Antibody substitutions against a helix-turn-helix protein

The target is a helix-turn-helix domain-containing protein from Gammaproteobacteria.

Target sequence: MNVRESSLIAYDTLKTADLGRQEKQVLAGVALLIRTGQHTDGWVSRRQIAQLTGLETSTVAARTNSLIAAHRLVESEELTPCPVTGRNVHKVGLPASGGRAAA

Starting antibody Fv, with heavy chain (HC) and light chain (LC) each numbered sequentially: VH: QVQLVQSGAEVKKPGSSVKVSCKASGGTFNDYAIGWVRQAPGQGLEWVGSVIVSNGETNYARKFQGRVTITADKSSNIAYMELTSLRFEDTAVYYCARDILFNKPPNVEHGSVIFEVWGQGTTVTVSS VL: QSALTQPPSASGSPGQSVTISCTGTYNDSEYLDFASWYQQHAGKVPKLMIFEDIIRSSGVPDRFSGSKSGNTASLTVSGLQAEDEADYYCSSYDDKVGESVFGGGTKLTVL

Predicted complex (target, then binder):
Amino acid sequence: MNVRESSLIAYDTLKTADLGRQEKQVLAGVALLIRTGQHTDGWVSRRQIAQLTGLETSTVAARTNSLIAAHRLVESEELTPCPVTGRNVHKVGLPASGGRAAA
Amino acid sequence: QVQLVQSGAEVKKPGSSVKVSCKASGGTFNDYAIGWVRQAPGQGLEWVGSVIVSNGETNYARKFQGRVTITADKSSNIAYMELTSLRFEDTAVYYCARDILFNKPPNVEHGSVIFEVWGQGTTVTVSS
Amino acid sequence: QSALTQPPSASGSPGQSVTISCTGTYNDSEYLDFASWYQQHAGKVPKLMIFEDIIRSSGVPDRFSGSKSGNTASLTVSGLQAEDEADYYCSSYDDKVGESVFGGGTKLTVL
Repeated sequence: MNVRESSLIAYDTLKTADLGRQEKQVLAGVALLIRTGQHTDGWVSRRQIAQLTGLETSTVAARTNSLIAAHRLVESEELTPCPVTGRNVHKVGLPASGGRAAA
Repeated sequence: QVQLVQSGAEVKKPGSSVKVSCKASGGTFNDYAIGWVRQAPGQGLEWVGSVIVSNGETNYARKFQGRVTITADKSSNIAYMELTSLRFEDTAVYYCARDILFNKPPNVEHGSVIFEVWGQGTTVTVSS
Repeated sequence: QSALTQPPSASGSPGQSVTISCTGTYNDSEYLDFASWYQQHAGKVPKLMIFEDIIRSSGVPDRFSGSKSGNTASLTVSGLQAEDEADYYCSSYDDKVGESVFGGGTKLTVL
């Protein structure tokens, strides 16, 4: 199984039927950023998500918080630089099946 | 915002070559992939190939392998598609388009090009 | 085109919902790669509507939505309006041959 097939299978098994429309878009945006290498150790910033999805930064913040509360995203404990703004921020990632902080 | 401006229409004879240009205006494509898509009269869209501008890596549809060369010149913000050994069925509008994804790492595979910004198209007519 | 099958036409009345399918022809992998959808009005350049199966491109109305199940991606247009009449193309990556591919297109007619 190549990296692309592995990413495709992981994404397809993410059930999103219980999520609102904007939550689905945020989750898909995180998955895209990760599978295309636009992350640091599985972590992406809210500004990266906003840039990709066209959603307002405040909307992304609200939806990522909902997804974290629902255990569909995880938030980093470490502050690291956002590639869009340069500011140190908590980032978000997918709940790991290996190699990242537990969800 | 960035616009992609393509070279003008071409009329070519079978067996000749065409080179279509695609220039970024109001922005750059240096950290993106640029793709080429054609559309024959009354037909659908057909992917021709793409280039990752930062490192020059190309991916061509097998149908065009050996006849197409896609290049990009970072200093001029111009991408090119050259198609050789032209046939009547190569008559089409040729579009360039820019991938939505910014700053792809050098060793990421070419697949999943998502064409957000499109050029106006260049009509290439192959007739005797 | 070899890898993706779309119905050649679809139609609906104003206010209805219409779904356009895009099915992969290589079933060995059991899954279609991530899909994008493009709208093309007659005489115009294509416009990106949906990418990564479900993400709406900037400025696309929320009545356009995407989904995927197995090897079939779907574009749904709800609240159908006259300006939705256009050709719609799906696109994906065929990892068996390493190519981006387009479906054959679907002409959507608003009755």

All structures and binding outcomes described here are predicted by computation, and none has been measured.

1. HC V108T/LC D33N ranks about the same as the starting design, which remains the parent sequence. HC V108, in CDR-H3, grazes target T36, and LC D33, in CDR-L1, forms a salt bridge with target R4. Neither replacement keeps a stable contact. Asparagine resembles aspartate in shape but lacks its charge, so the result suggests that this salt bridge contributes little.

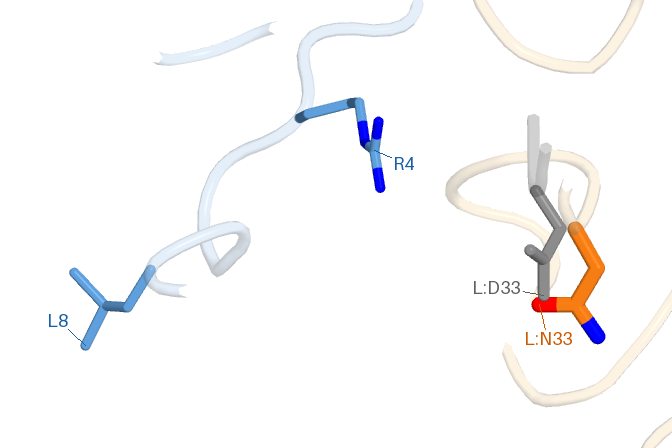
LC D33N beside target R4 and L8, with the old side chain in gray, the new one in orange and target residues in blue. Here and below, any dashes link polar atoms that lie close in one sampled model; some don't hold up in repeat predictions, and the text doesn't count them.

2. LC F51Y/D53G is less likely to bind, by the model, and is set aside. In the parent sequence, framework residue LC F51 rests against target L32 and L52, while LC D53, in CDR-L2, lies against target Y11. The variant cannot be placed reliably on the target. Tyrosine may push a hydroxyl into a nonpolar patch, and glycine removes a side chain and may loosen the loop, but their effects cannot be separated.

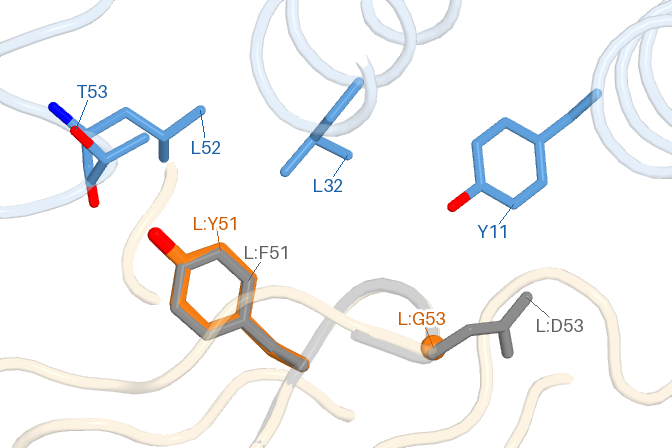
LC F51Y/D53G overlaid on the parent pose, with target Y11, L32, L52 and T53.

3. Predicted affinity decreases with HC I114V/LC F34D, so the parent sequence stays. HC I114, in CDR-H3, lightly touches target L32, and LC F34, in CDR-L1, fits against target L8, Y11 and R35. No dependable binding geometry emerges for the variant. Both substitutions remove nonpolar surface, and this trial alone cannot say which matters.

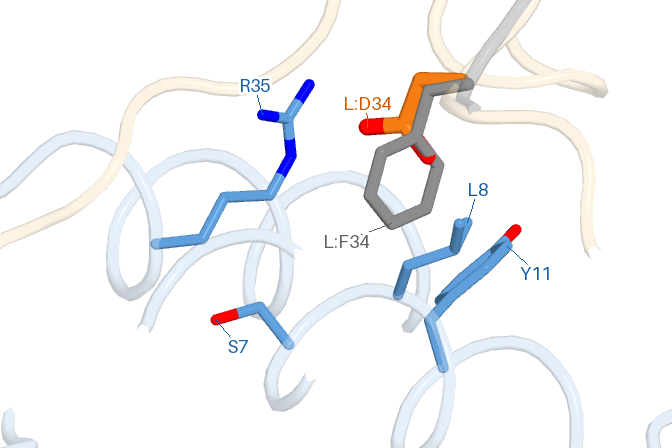
LC F34D from the double variant, overlaid on the parent pose near target L8, Y11 and R35.

4. LC F34D alone also ranks lower and is dropped. Again the complex is too uncertain to interpret, so this substitution is enough to harm the prediction without HC I114V. A phenyl ring can cover target L8, Y11 and the long side chain of R35 together. Aspartate might seem a natural partner for that arginine, but the site appears to need broad nonpolar contact more than another negative charge.

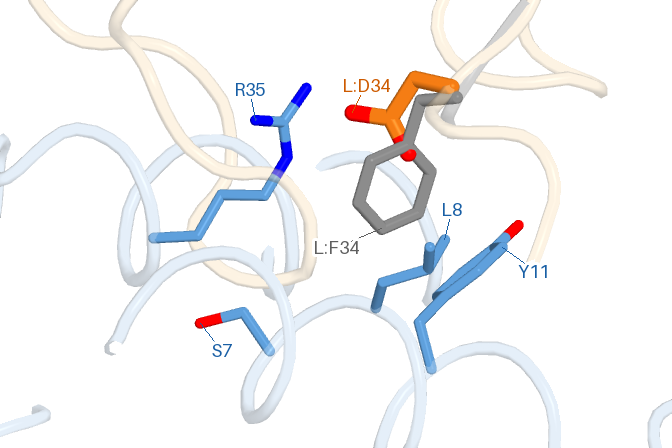
LC F34D alone, overlaid on the parent pose near target S7, L8, Y11 and R35.

5. HC G111D/LC D53G is predicted to impair binding and is not kept. HC G111, in CDR-H3, has no persistent target contact, whereas LC D53 meets target Y11. The variant's placement is unresolved. Both pairs containing LC D53G have now ranked lower, which casts suspicion on that glycine, although its partner could be responsible in each case.

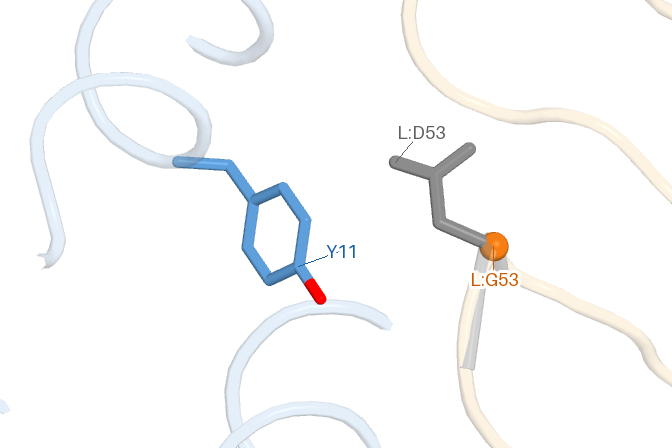
LC D53G superimposed on the parent pose, with target Y11.

6. LC E52D ranks worse, leaving the parent sequence in place. LC E52, in CDR-L2, lies across target A28 and L32 and forms a salt bridge with target R35. With aspartate, the model finds no convincing arrangement. The charge is unchanged and the side chain is one methylene shorter, so reach is the likely issue: glutamate can both cover the helix surface and deliver its carboxylate to the arginine.

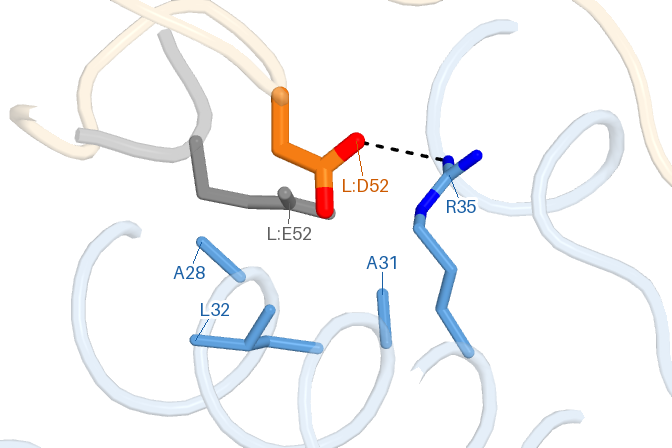
LC E52D with target A28, A31, L32 and R35.

7. With HC I114T, predicted affinity decreases, and the substitution is discarded. Isoleucine makes only glancing contact with target L32, yet the threonine variant has no reliable pose. So light a contact hardly explains the result. A smaller, polar residue may suit the leucine's surroundings poorly, or may support the shape of CDR-H3 less well.

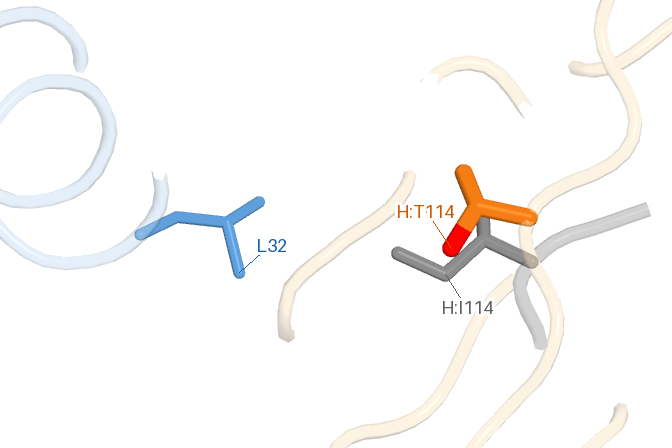
HC I114T beside target L32.

8. LC D53E leaves predicted affinity about level, and the parent sequence is retained. Aspartate sits against target Y11, while the longer glutamate only brushes it. Elsewhere, LC F34 loses its contact with target Y11, and the salt bridge from LC D33 to target R4 disappears. As in trial 1, that bridge looks dispensable. Side-chain length also seems less critical here than at neighboring LC position 52.

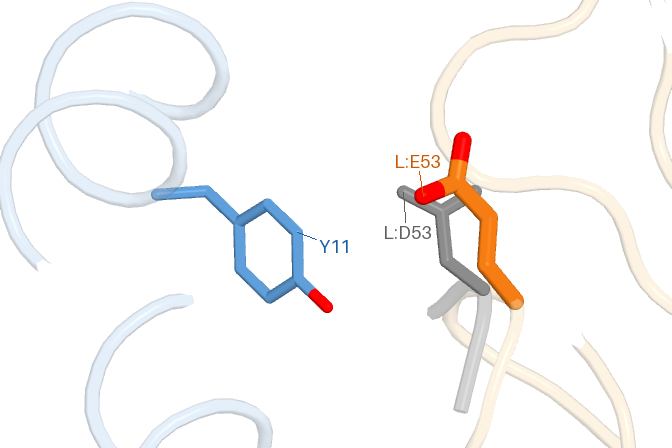
LC D53E beside target Y11.

9. The ranking hardly moves with LC Y93L, which is not carried forward. The CDR-L3 tyrosine has no consistent target contact in the parent sequence, whereas leucine settles against target R4. The hydrocarbon stretch of an arginine can accept a nonpolar neighbor, but an added contact need not raise predicted affinity.

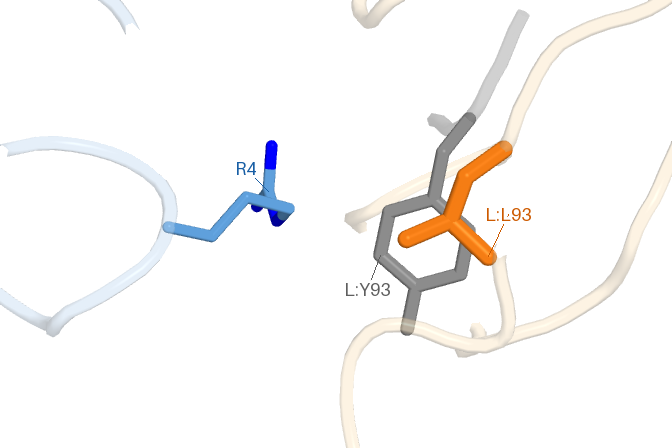
LC Y93L beside target R4.

10. By the model, HC L101Q is less likely to bind, and the parent sequence stands. HC L101, in CDR-H3, nestles against target L32 and T36, about one helical turn apart. The glutamine variant cannot be positioned with confidence. Its amide needs hydrogen-bond partners, so it is probably a poor replacement for leucine on this largely nonpolar surface.

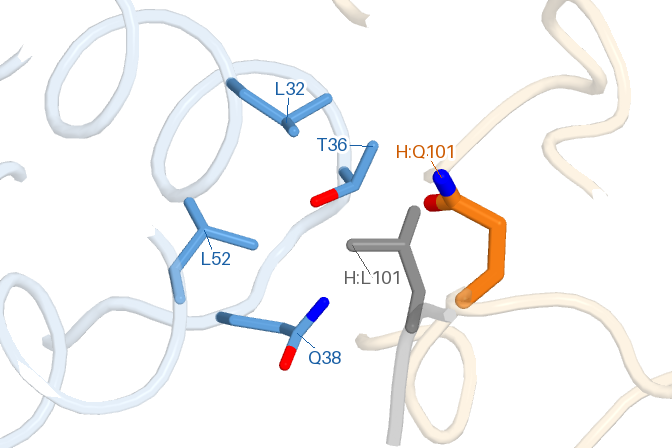
HC L101Q overlaid on the parent pose, with target L32, T36, Q38 and L52.

11. HC I52L ranks higher and becomes the new parent sequence. Neither isoleucine nor leucine at this CDR-H2 position makes a lasting contact with the target, so direct contacts do not explain the gain. Moving the side-chain branch away from the backbone could adjust packing within the antibody, but that is conjecture.

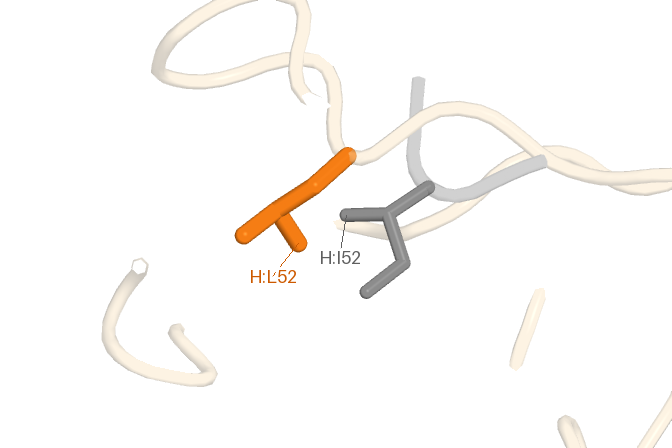
HC I52L, with no target residue near enough to be drawn.

12. HC F102Y/K104N ranks far worse than the new parent sequence and is rejected. Both positions lie in CDR-H3, where HC F102 skims target Q38 and HC K104 skims target T36 and Q38. The variant yields no trustworthy complex. These faint contacts say little about so large a drop. The added hydroxyl, the lost positive charge or an altered loop shape could each contribute.

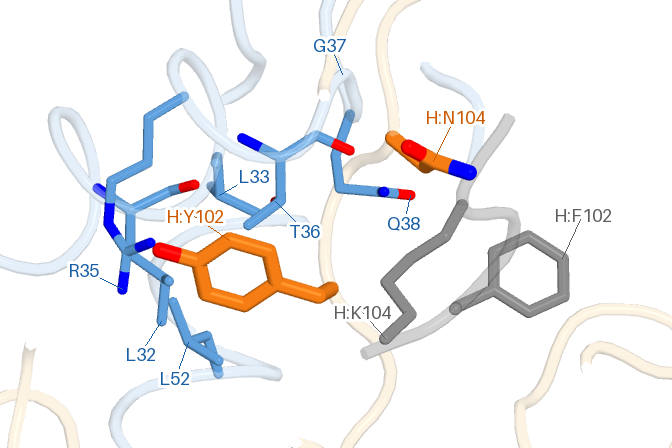
HC F102Y/K104N superimposed on the parent pose, with target residues including L32, T36, G37 and Q38.

13. Predicted affinity increases with LC I54V, which joins HC I52L in the parent sequence. In CDR-L2, isoleucine contacts target K24 and A28, while valine contacts target K24 and Q25, and both make a backbone hydrogen bond to that glutamine. Elsewhere, HC F102 gains a backbone hydrogen bond to target Q38, while packing is lost between HC H110 and target T36 and between LC R56 and target R21. The smaller branched side chain may let the antibody seat differently, perhaps easing the encounter between those two positive arginines.

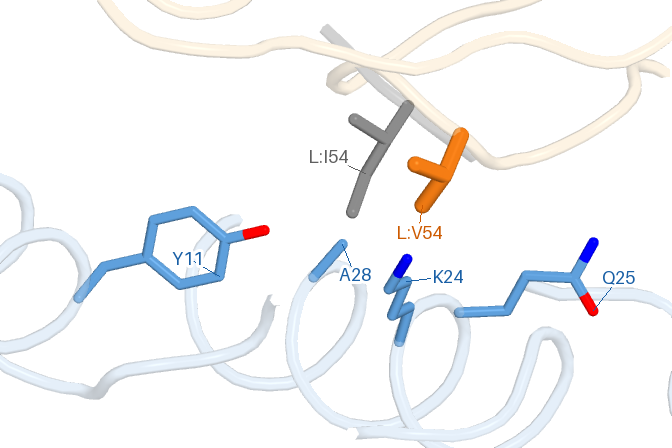
LC I54V with target Y11, K24, Q25 and A28.

14. LC Y31Q is predicted to impair binding and is left out. This CDR-L1 tyrosine lies against target D12 in the parent sequence, and glutamine does too. Farther away, HC N103 loses a backbone hydrogen bond to target Q38, and HC P105 and E109 lose their packing against target G37 and R4, respectively. The aromatic ring may help orient the antibody, but the local contact does not account for the decline, and the distant losses need not be its cause.

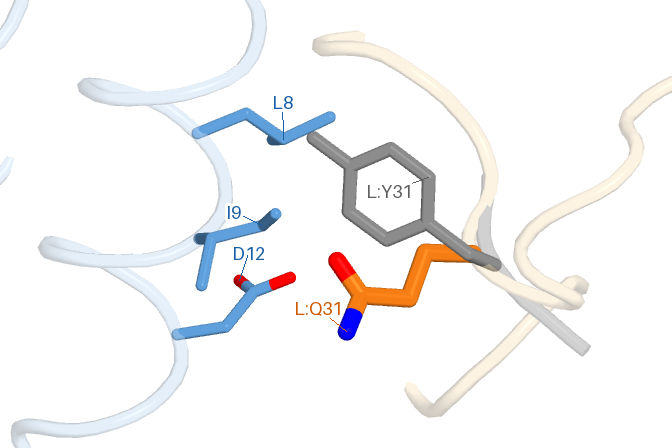
LC Y31Q with target L8, I9 and D12.

15. HC K104G/G111Y is more likely to bind, by the model, and both substitutions enter the parent sequence. HC K104 grazes target T36 and Q38, and glycine keeps only the touch on Q38. At HC position 111, tyrosine just reaches target R4 and R35, where glycine had no stable contact. Removing a positive charge, relocating flexibility in CDR-H3 or adding a ring could help, and neither substitution can be credited alone. The HC N103, P105 and E109 contacts lost in trial 14 are lost here too, so they appear not to be essential.

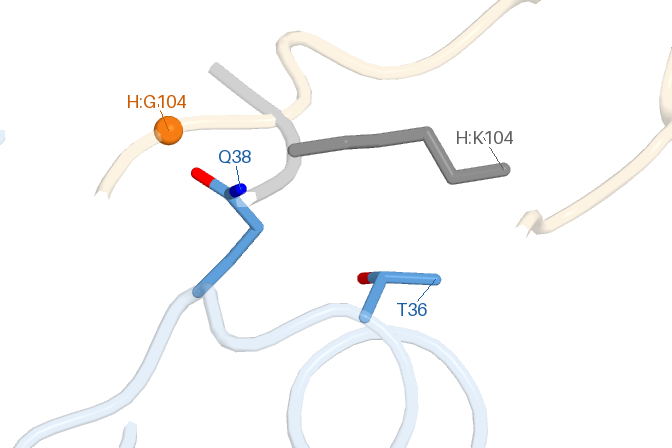
HC K104G beside target T36 and Q38.

16. HC P105T ranks far lower, and the parent sequence keeps its proline. That residue now has only a marginal contact with target G37, and the threonine variant finds no credible placement. The contact seems too slight to explain the drop. Proline restricts its own backbone, so it more plausibly holds CDR-H3 in a shape that fits the target.

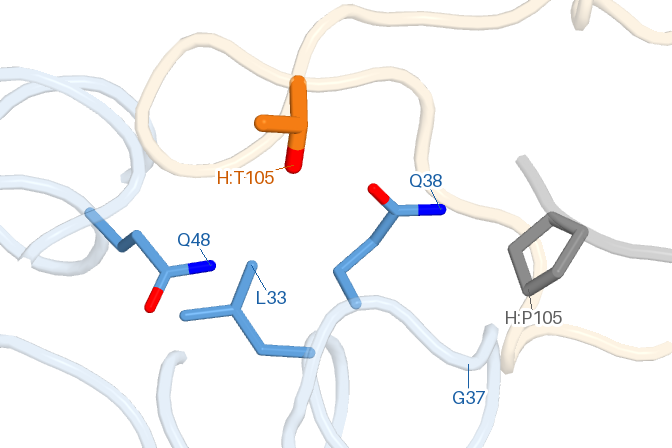
HC P105T overlaid on the parent pose, with target L33, G37, Q38 and Q48.

The best design overall carries HC I52L/K104G/G111Y and LC I54V. It ranks far higher than the starting design, and its interface is predicted with moderate confidence.

Final sequence: VH: QVQLVQSGAEVKKPGSSVKVSCKASGGTFNDYAIGWVRQAPGQGLEWVGSVLVSNGETNYARKFQGRVTITADKSSNIAYMELTSLRFEDTAVYYCARDILFNGPPNVEHYSVIFEVWGQGTTVTVSS VL: QSALTQPPSASGSPGQSVTISCTGTYNDSEYLDFASWYQQHAGKVPKLMIFEDVIRSSGVPDRFSGSKSGNTASLTVSGLQAEDEADYYCSSYDDKVGESVFGGGTKLTVL

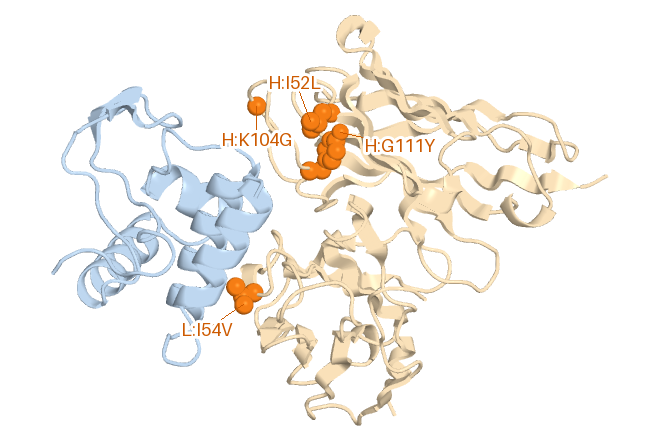
The whole final complex, with the target in pale blue, the antibody in pale orange and side chains that differ from the start as orange spheres.

Against this target, the predictions favor nonpolar cover around target L32, supplied by HC L101, HC I114 and LC F51, and an aromatic ring at LC 34 against target L8, Y11 and R35. They favor glutamate at LC 52, long enough to pair with target R35. Small to medium branched side chains suit the rest of that helix, with LC V54 against target K24 and Q25, and the unvaried LC I55 against target Q25, A28 and nearby T53.

In CDR-H3, the final model has a backbone hydrogen bond from HC F102 to target Q38 and a hydrogen bond from HC H110 to the backbone of target T36. The predictions prefer proline at HC 105, the pairing of HC G104 with Y111, tyrosine at LC 31 and, away from the interface, leucine at HC 52. They tolerate the loss of the LC D33 salt bridge, glutamate at LC 53 and leucine at LC 93.

They disfavor the polar or charged replacements tried at HC 101, HC 114 and LC 34, a shorter acid at LC 52, and both pairs containing LC D53G. The largest predicted penalties come from HC P105T and HC F102Y/K104N, so even CDR-H3 residues with little target contact call for care.